Designing a Minibinder for an Archaeal Nucleotidyltransferase Domain

The target is a nucleotidyltransferase domain-containing protein from a Candidatus Woesearchaeota archaeon.

Target sequence, possibly one domain of the full protein: MNIKSIVSQLRKLDTKHRIKFILLFGSSATGKNTPMSDIDIAVYYEGTKEERFRFRMKASGHLPDKADVHIFQDVPLTVQKEMLQGKVVYVGDKNVLYDKNFRVMKEFNRFEKYYNECIEAYETA

Starting binder sequence: PPFPPGQGVGVGELETLVEMAEKATPEKIEEDLEILDSFKGIEVDPDNPNAEELKKAFENAKKTLEELKKEKQ

A model of the two together, with the target as the first chain:
């Protein structure tokens, strides 16, 4: 099953049109994957934490084992950044995608700046 | 691993689904039973030492959800 088929299946399962974007990330996005590699897919699903959990389980049951579905809202910031550096394979709402891209990069840059300031204080002490 | 496990379903996810179902409507529980049924075609490595534990967890989750649905109807 290729990425287009995976996206099609995810959209079929999304009867309420809650998916706002889908990203391909990890080795599959960089072209370093092998036939045995997992296909890492990020889904931004607009819903409560419980609705997102149920959708991830539903998607897992309807996709091949090698297709790893992740919910964008439920992973740490560092993982969200990696997901956004991947390939956009579906956009249900462009404004949501742009907003999350700007917010995640802004928060990551602020975290990195704080971390670097702590490192500098340690090294000059 | 640096990423959250994205693959299928483990015992922990099944337990979470049951916990959520305790507060769910019978209609939502029926949807959860459909989710469990979608995993029936999933092959589990018979040499995996956790295969039997996972199979039992699926059976127990299904039984529990069926009982909860009946109680709430």
């Amino acid at each position: 099953m290729n990425i287009k088929s995976i996206v099609s299946q995810l959209r079929k399962l999304d009867t309420k049109h809650r998916i706002k974007f889908i990203l391909l990330f990890g080795s599959s996005a960089t072209g370093k994957n092998t036939p045995m590699s997992d296909i890492d897919i990020a889904v931004y699903y607009e819903g409560t934490k419980e609705e997102r959990f149920r959708f991830r389980m539903k998607a897992s049951g309807h996709l091949p084992d090698k297709a790893d579905v992740h919910i964008f809202q439920d992973v740490p910031l560092t993982v969200q950044k990696e997901m956004l550096q991947g390939k956009v394979v579906y956009v249900g709402d462009k404004n949501v995608l742009y907003d999350k891209n700007f917010r995640v990069m802004k928060e990551f840059n602020r975290f990195e700046k704080y971390y670097n300031e702590c490192i500098e204080a340690y090294e000059t002490a | 691993p640096p990423f959250p496990p994205g693959q299928g379903v483990g015992v922990g996810e099944l337990e979470t689904l049951v916990e959520m179902a305790e507060k769910a409507t019978p209609e939502k529980i029926e949807e959860d039973l459909e989710i469990l049924d979608s995993f029936k075609g999933i092959e589990v490595d018979p040499d995996n030492p956790n295969a039997e534990e996972l199979k039992k967890a699926f059976e127990n989750a299904k039984k529990t959800l069926e009982e909860l649905k009946k109680e709430k109807q």

All structures and outcomes described here are computed predictions, and none has been tested in the laboratory.

1. The mutant Gly8Asn/Pro26Val is predicted to strengthen binding relative to the starting design. Gly8, in the binder's opening loop, only grazes the target's Arg56 and Ser60. Asn8 makes a backbone hydrogen bond to Arg56 and also bonds to the backbone of the target's Asp65, a natural partner for a small amide. Position 26, in the binder's second helix, has no lasting target contact as either residue. Asn8 is thus the likelier cause, although neither edit is tested alone. Both are carried forward into the parent, the best design so far, against which the next mutant is compared.

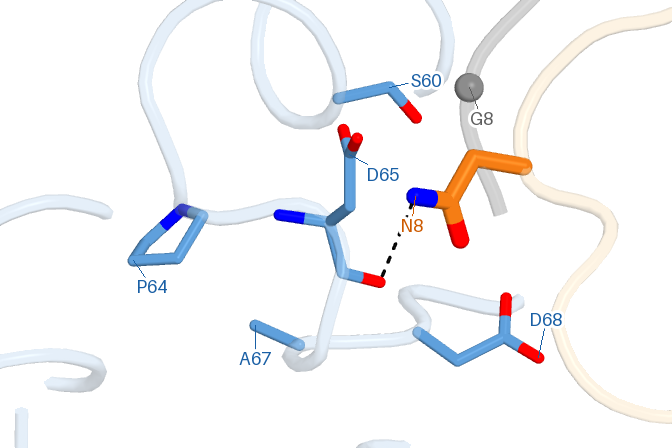
Gly8Asn near the target's Ser60, Asp65 and Ala67, with the old side chain gray, the new one orange and target residues blue. Each close-up shows one of several predicted models, with close polar atoms joined by dashes; the text counts only contacts that most of the models share.

2. For Gly6Arg/Glu13Gln/Ile35Met, the predicted effect is strongly negative, and no reliable bound structure emerges. In the parent, loop residue Gly6 hardly meets the target's Asp38. Glu13, in the first helix, lies against the target's Phe53 and Met57 and forms a salt bridge with its Arg56, while Ile35, in the second helix, rests on the target's Met57 and Lys58. Glutamine removes the charge needed for the salt bridge, and methionine replaces a branched side chain with a more flexible one. Any of the edits could contribute, and none is kept.

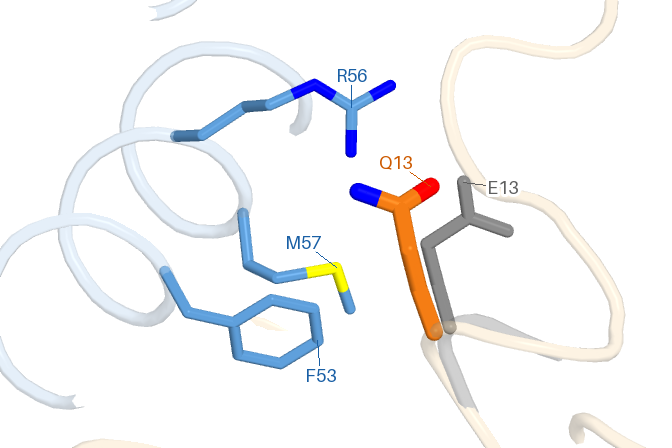
Glu13Gln laid onto the parent's pose, with the target's Phe53, Arg56 and Met57.

3. Val9Ile/Ser38Asp leaves predicted binding about the same. In the opening loop, Val9 touches the target's Met57, and the larger Ile9 reaches Ser60 as well. In the second helix, Ser38 sits against the target's Gly61; Asp38 keeps that contact and adds packing and a hydrogen bond with His62. The extra contacts bring no net gain, perhaps because a carboxylate must shed water to make them. The parent stays.

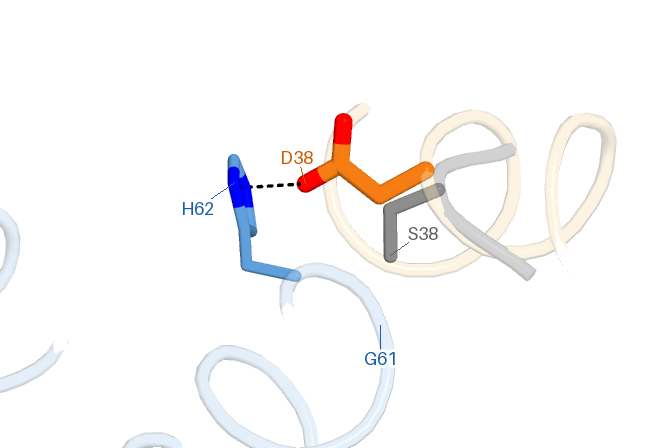
Ser38Asp beside the target's Gly61 and His62.

4. The single edit Ile35Gln is predicted to weaken binding greatly, leaving the binder without a dependable placement. Ile35 normally meets the target's Met57 and Lys58, both of which offer nonpolar surface, since lysine has a long hydrocarbon stem beneath its charge. A polar amide probably covers this patch poorly and may lack hydrogen-bond partners there. Isoleucine is retained.

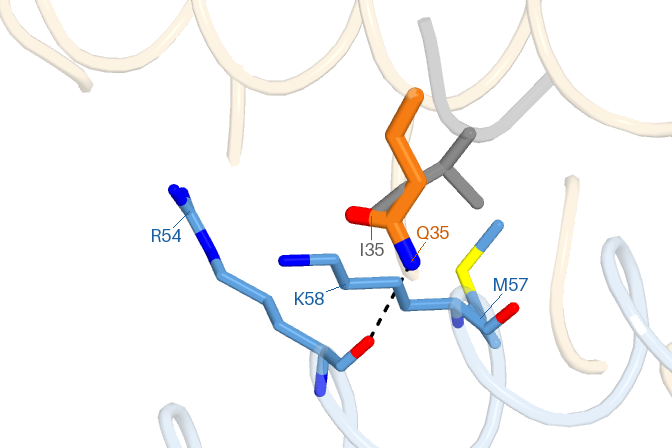
Ile35Gln with the target's Arg54, Met57 and Lys58.

5. Asn8Glu/Met20Arg has a large negative predicted effect, and its complex cannot be modelled with confidence. The parent's Asn8 bonds to the target's Arg56 and Asp65, and its Met20, in the first helix, lies across the target's Glu50, Phe53 and Arg54. Glu8 would bring negative charge near Asp65 and lose the side-chain hydrogen-bond donor, while Arg20 would bring positive charge near Arg54. Either mismatch could account for the result. Both edits are dropped.

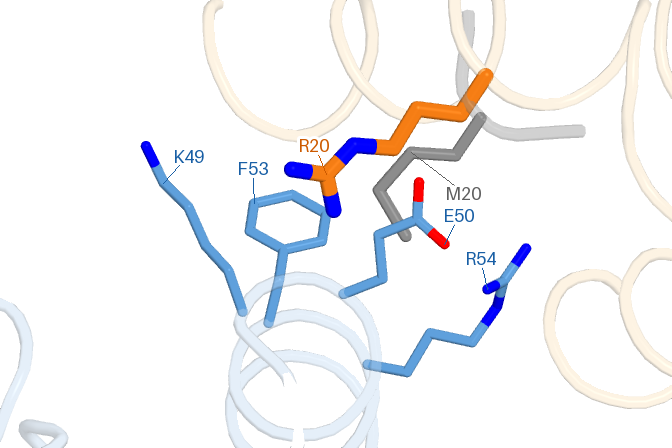
Met20Arg laid onto the parent's pose, with the target's Glu50, Phe53 and Arg54.

6. With Ala21Val, predicted binding is much weaker and no convincing pose remains. Ala21, in the first helix, only brushes the target's Arg54, so the contacts do little to explain the loss. Valine is bulkier and less favorable in helices, and it may disturb the binder's own packing next to Met20. The parent keeps alanine.

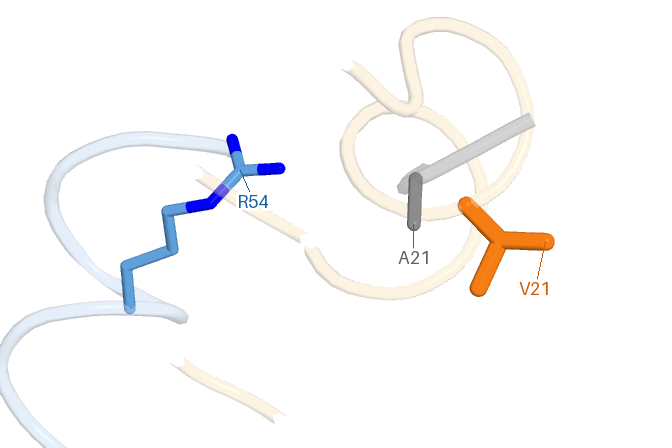
Ala21Val laid onto the parent's pose, near the target's Arg54.

7. The predicted effect of Glu13Phe/Ile35Met/Glu43Arg is sharply negative, again with no reliable complex. Phe13 might pack against the target's Phe53 and Met57, but it cannot replace the salt bridge from Glu13 to Arg56. Met35 alters the side chain facing the target's Met57 and Lys58, and Arg43 reverses a loop charge that has no persistent target contact. Like mutant 2, this one both removes the acid at 13 and introduces Met35, so their effects remain entangled. It is set aside.

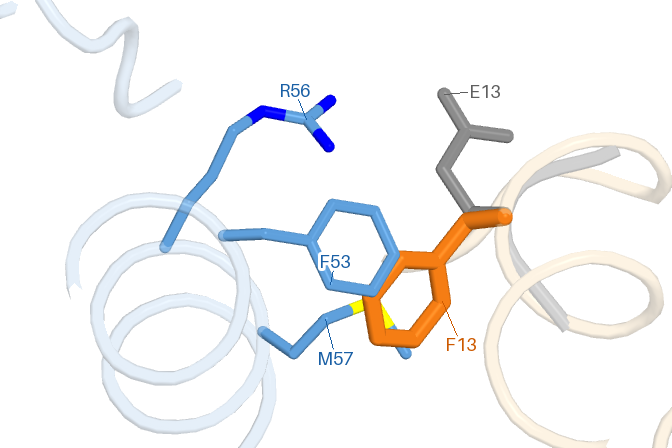
Glu13Phe laid onto the parent's pose, with the target's Phe53, Arg56 and Met57.

8. Glu13Asp is predicted to strengthen binding. Aspartate keeps the salt bridge to the target's Arg56 and the packing against Phe53 and Met57, while the binder's pose shifts. Because the partners are unchanged, the benefit may lie in geometry: an acid shorter by one methylene group could let the helix settle better, with less flexibility to lose on binding. This mutant becomes the parent.

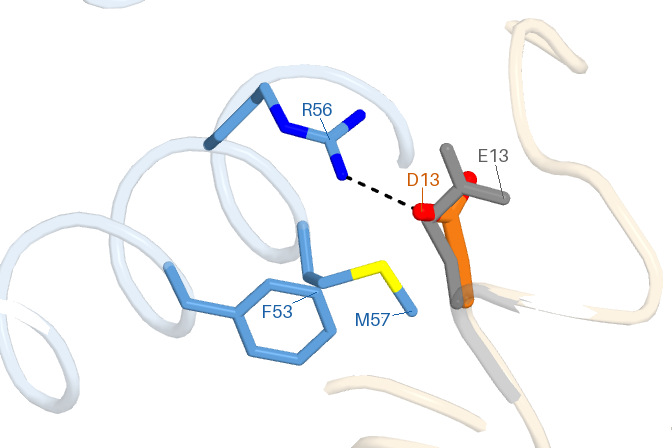
Glu13Asp with the target's Phe53, Arg56 and Met57.

9. For Glu22Lys/Lys28Ile/Ile42Gln, the predicted effect is positive. Position 22, in the first helix, makes no steady target contact before or after. In the second helix, Lys28 scarcely reaches the target's Arg54, whereas Ile28 packs against it and brings no like charge. In the loop beyond, Ile42 has no regular partner, but Gln42 hydrogen-bonds to the backbone of the target's Ser60, Gly61 and Leu63. This is where a target helix ends, and such sites often expose carbonyl groups that suit an amide. The pose shifts, with the binder's Asp32 gaining packing on Arg54 and its Ser38 on the target's His62. The credit cannot be divided, and all three edits enter the parent.

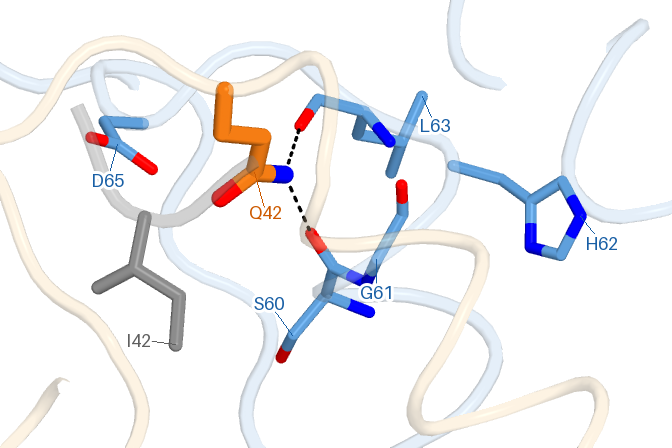
Ile42Gln, with the old binder laid onto the new pose, beside the target's Ser60, Gly61 and Leu63.

10. Phe39Trp is predicted to weaken binding. Phe39, in the second helix, lies on the target's Ser60 and Gly61, where the absence of a glycine side chain lets a ring approach the backbone. Trp39 keeps the contact with Gly61 but loses Ser60. The larger indole apparently fits this surface less well, and phenylalanine stays.

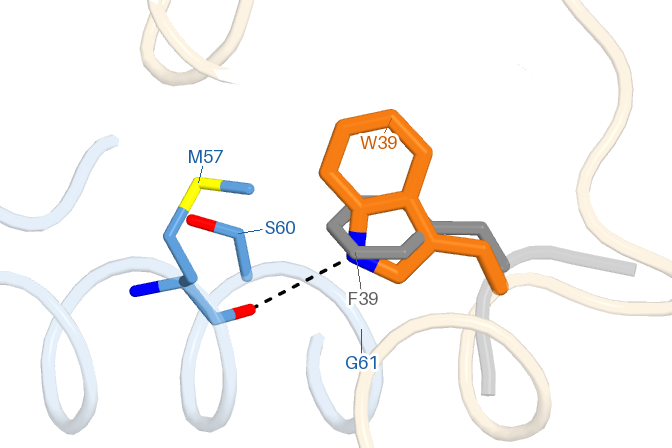
Phe39Trp with the target's Met57, Ser60 and Gly61.

11. The predicted effect of Leu17Phe is essentially neutral. Leu17, in the first helix, now packs on the target's Phe53, and Phe17 reaches Met57 too. However, the binder's Asp13 loses its packing on those same residues. The larger ring seems to redistribute contact without improving the fit, so the parent is unchanged.

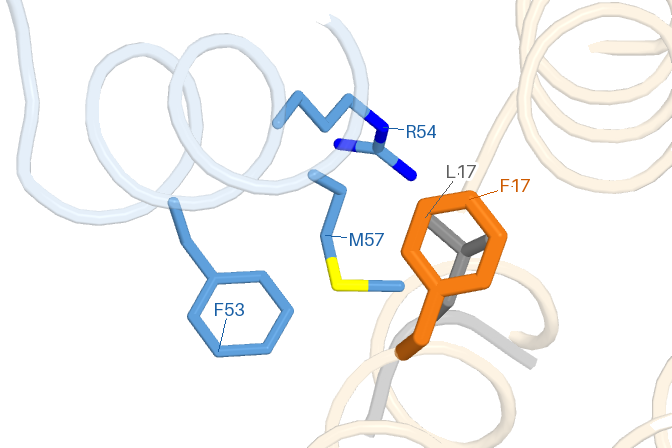
Leu17Phe with the target's Phe53, Arg54 and Met57.

12. Gln7Lys/Asn8Gln makes little difference to predicted binding. In the opening loop, Gln7 only skims the target's Asp65, while Lys7 makes a backbone hydrogen bond to its Asp68. Asn8 in the current parent bonds to the backbone of the target's Asp65 and Ala67 and rests on Asp68. Gln8 keeps the Asp65 bond and packs there, but gives up the other contacts. Gains and losses may cancel, and neither edit is adopted.

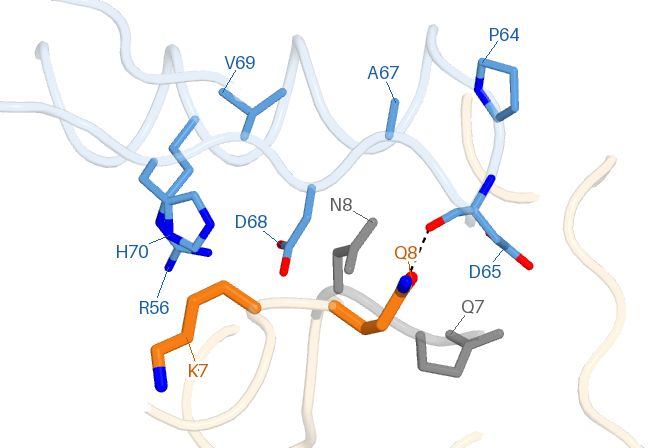
Gln7Lys and Asn8Gln near the target's Asp65, Ala67 and Asp68.

13. Gln7Val/Ala24Phe/Phe39Tyr is predicted to weaken binding severely, and no trustworthy pose is found. The loop residues Gln7 and Ala24 make only marginal contact, with the target's Asp65 and Arg54 respectively. A large ring at 24 could crowd the turn between the binder's helices. Tyr39 adds a hydroxyl to the ring lying on the target's Ser60 and Gly61, and a poor fit would be consistent with the tryptophan result. No edit is isolated, and all are discarded.

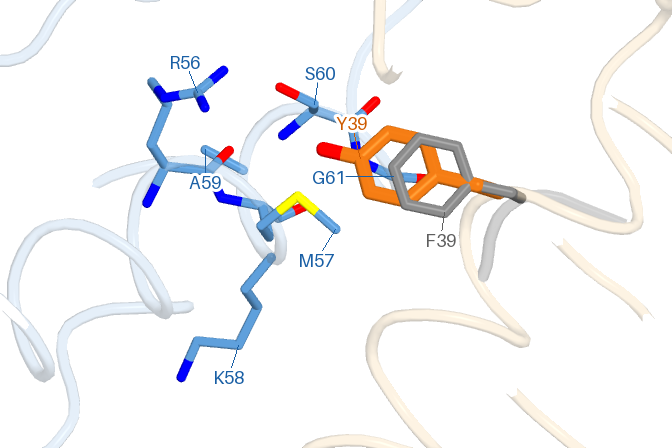
Phe39Tyr laid onto the parent's pose, with the target's Met57, Ser60 and Gly61.

14. Val9Phe/Asp32Glu has a negative predicted effect. Phe9 touches the target's Met57 as valine does. Glu32, in the second helix, preserves the packing and salt bridge that Asp32 makes with the target's Arg54, and the binder's Phe39 even gains contact with Met57. These contacts do not explain the decline, though either larger side chain might strain the fit. The parent stands.

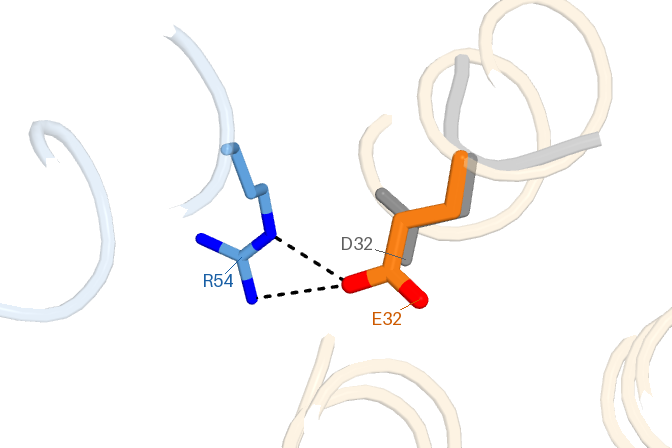
Asp32Glu beside the target's Arg54.

15. Predicted binding is about unchanged by Thr16Ile/Glu43Asp. In the first helix, threonine and isoleucine at 16 both lie against the target's Phe53, suggesting that either branched side chain serves. In the loop, Glu43 has only a glancing contact with the target's Asp65, and Asp43 has no lasting one. Neither edit is carried forward.

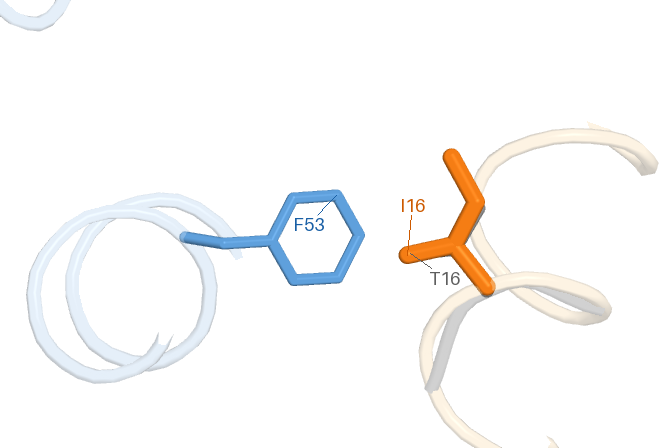
Thr16Ile beside the target's Phe53.

16. For Leu14Gly, the predicted effect is strongly negative, with no well-defined complex. Leu14 makes little contact with the target, just grazing Met57, so lost interface packing is an unlikely explanation on its own. Glycine destabilizes helices and removes a hydrophobic side chain, which may loosen the helix that presents the binder's Asp13, Leu17 and Met20. Leucine stays.

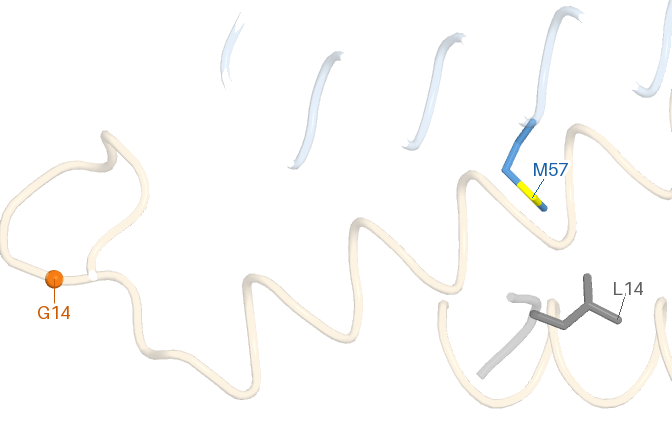
Leu14Gly laid onto the parent's pose, near the target's Met57.

The best design overall is mutant 9, which carries Gly8Asn/Glu13Asp/Glu22Lys/Pro26Val/Lys28Ile/Ile42Gln. It is predicted to bind much more strongly than the starting design, and its interface is modelled with confidence.

Final binder sequence: PPFPPGQNVGVGDLETLVEMAKKATVEIIEEDLEILDSFKGQEVDPDNPNAEELKKAFENAKKTLEELKKEKQ

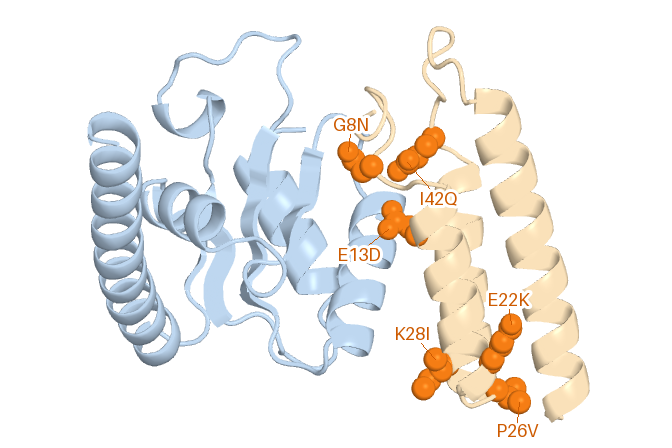
The final complex, with the target pale blue, the binder pale orange and side chains that differ from the start as orange spheres.

The predictions favor a binder that covers the target helix running from Glu50 to His62 with moderately sized, mostly nonpolar side chains. The binder's Thr16, Leu17 and Met20 meet the target's Phe53, its Val9 and Ile35 meet Met57, its Ile28 lies against Arg54, and its Ser38 and Phe39 cover Gly61. Short acids suit the target's arginines, with Asp13 pairing with Arg56 and Asp32 with Arg54. At the edges, the favored designs offer amides to the target's backbone: Asn8 to Asp65 and Ala67, and Gln42 to Ser60, Gly61 and Leu63.

The single edits argue against glutamine at binder position 35, tryptophan at 39, valine at 21 and glycine at 14, the last two probably because they disturb the binder's own structure. Removing the acid at 13 or placing charge at 8 or 20 is also suspect, though these changes appear only in combinations. Extra bulk at 9, 16 or 17 brings no predicted gain in the mutants tried, so the predictions favor a close fit over simply adding contacts.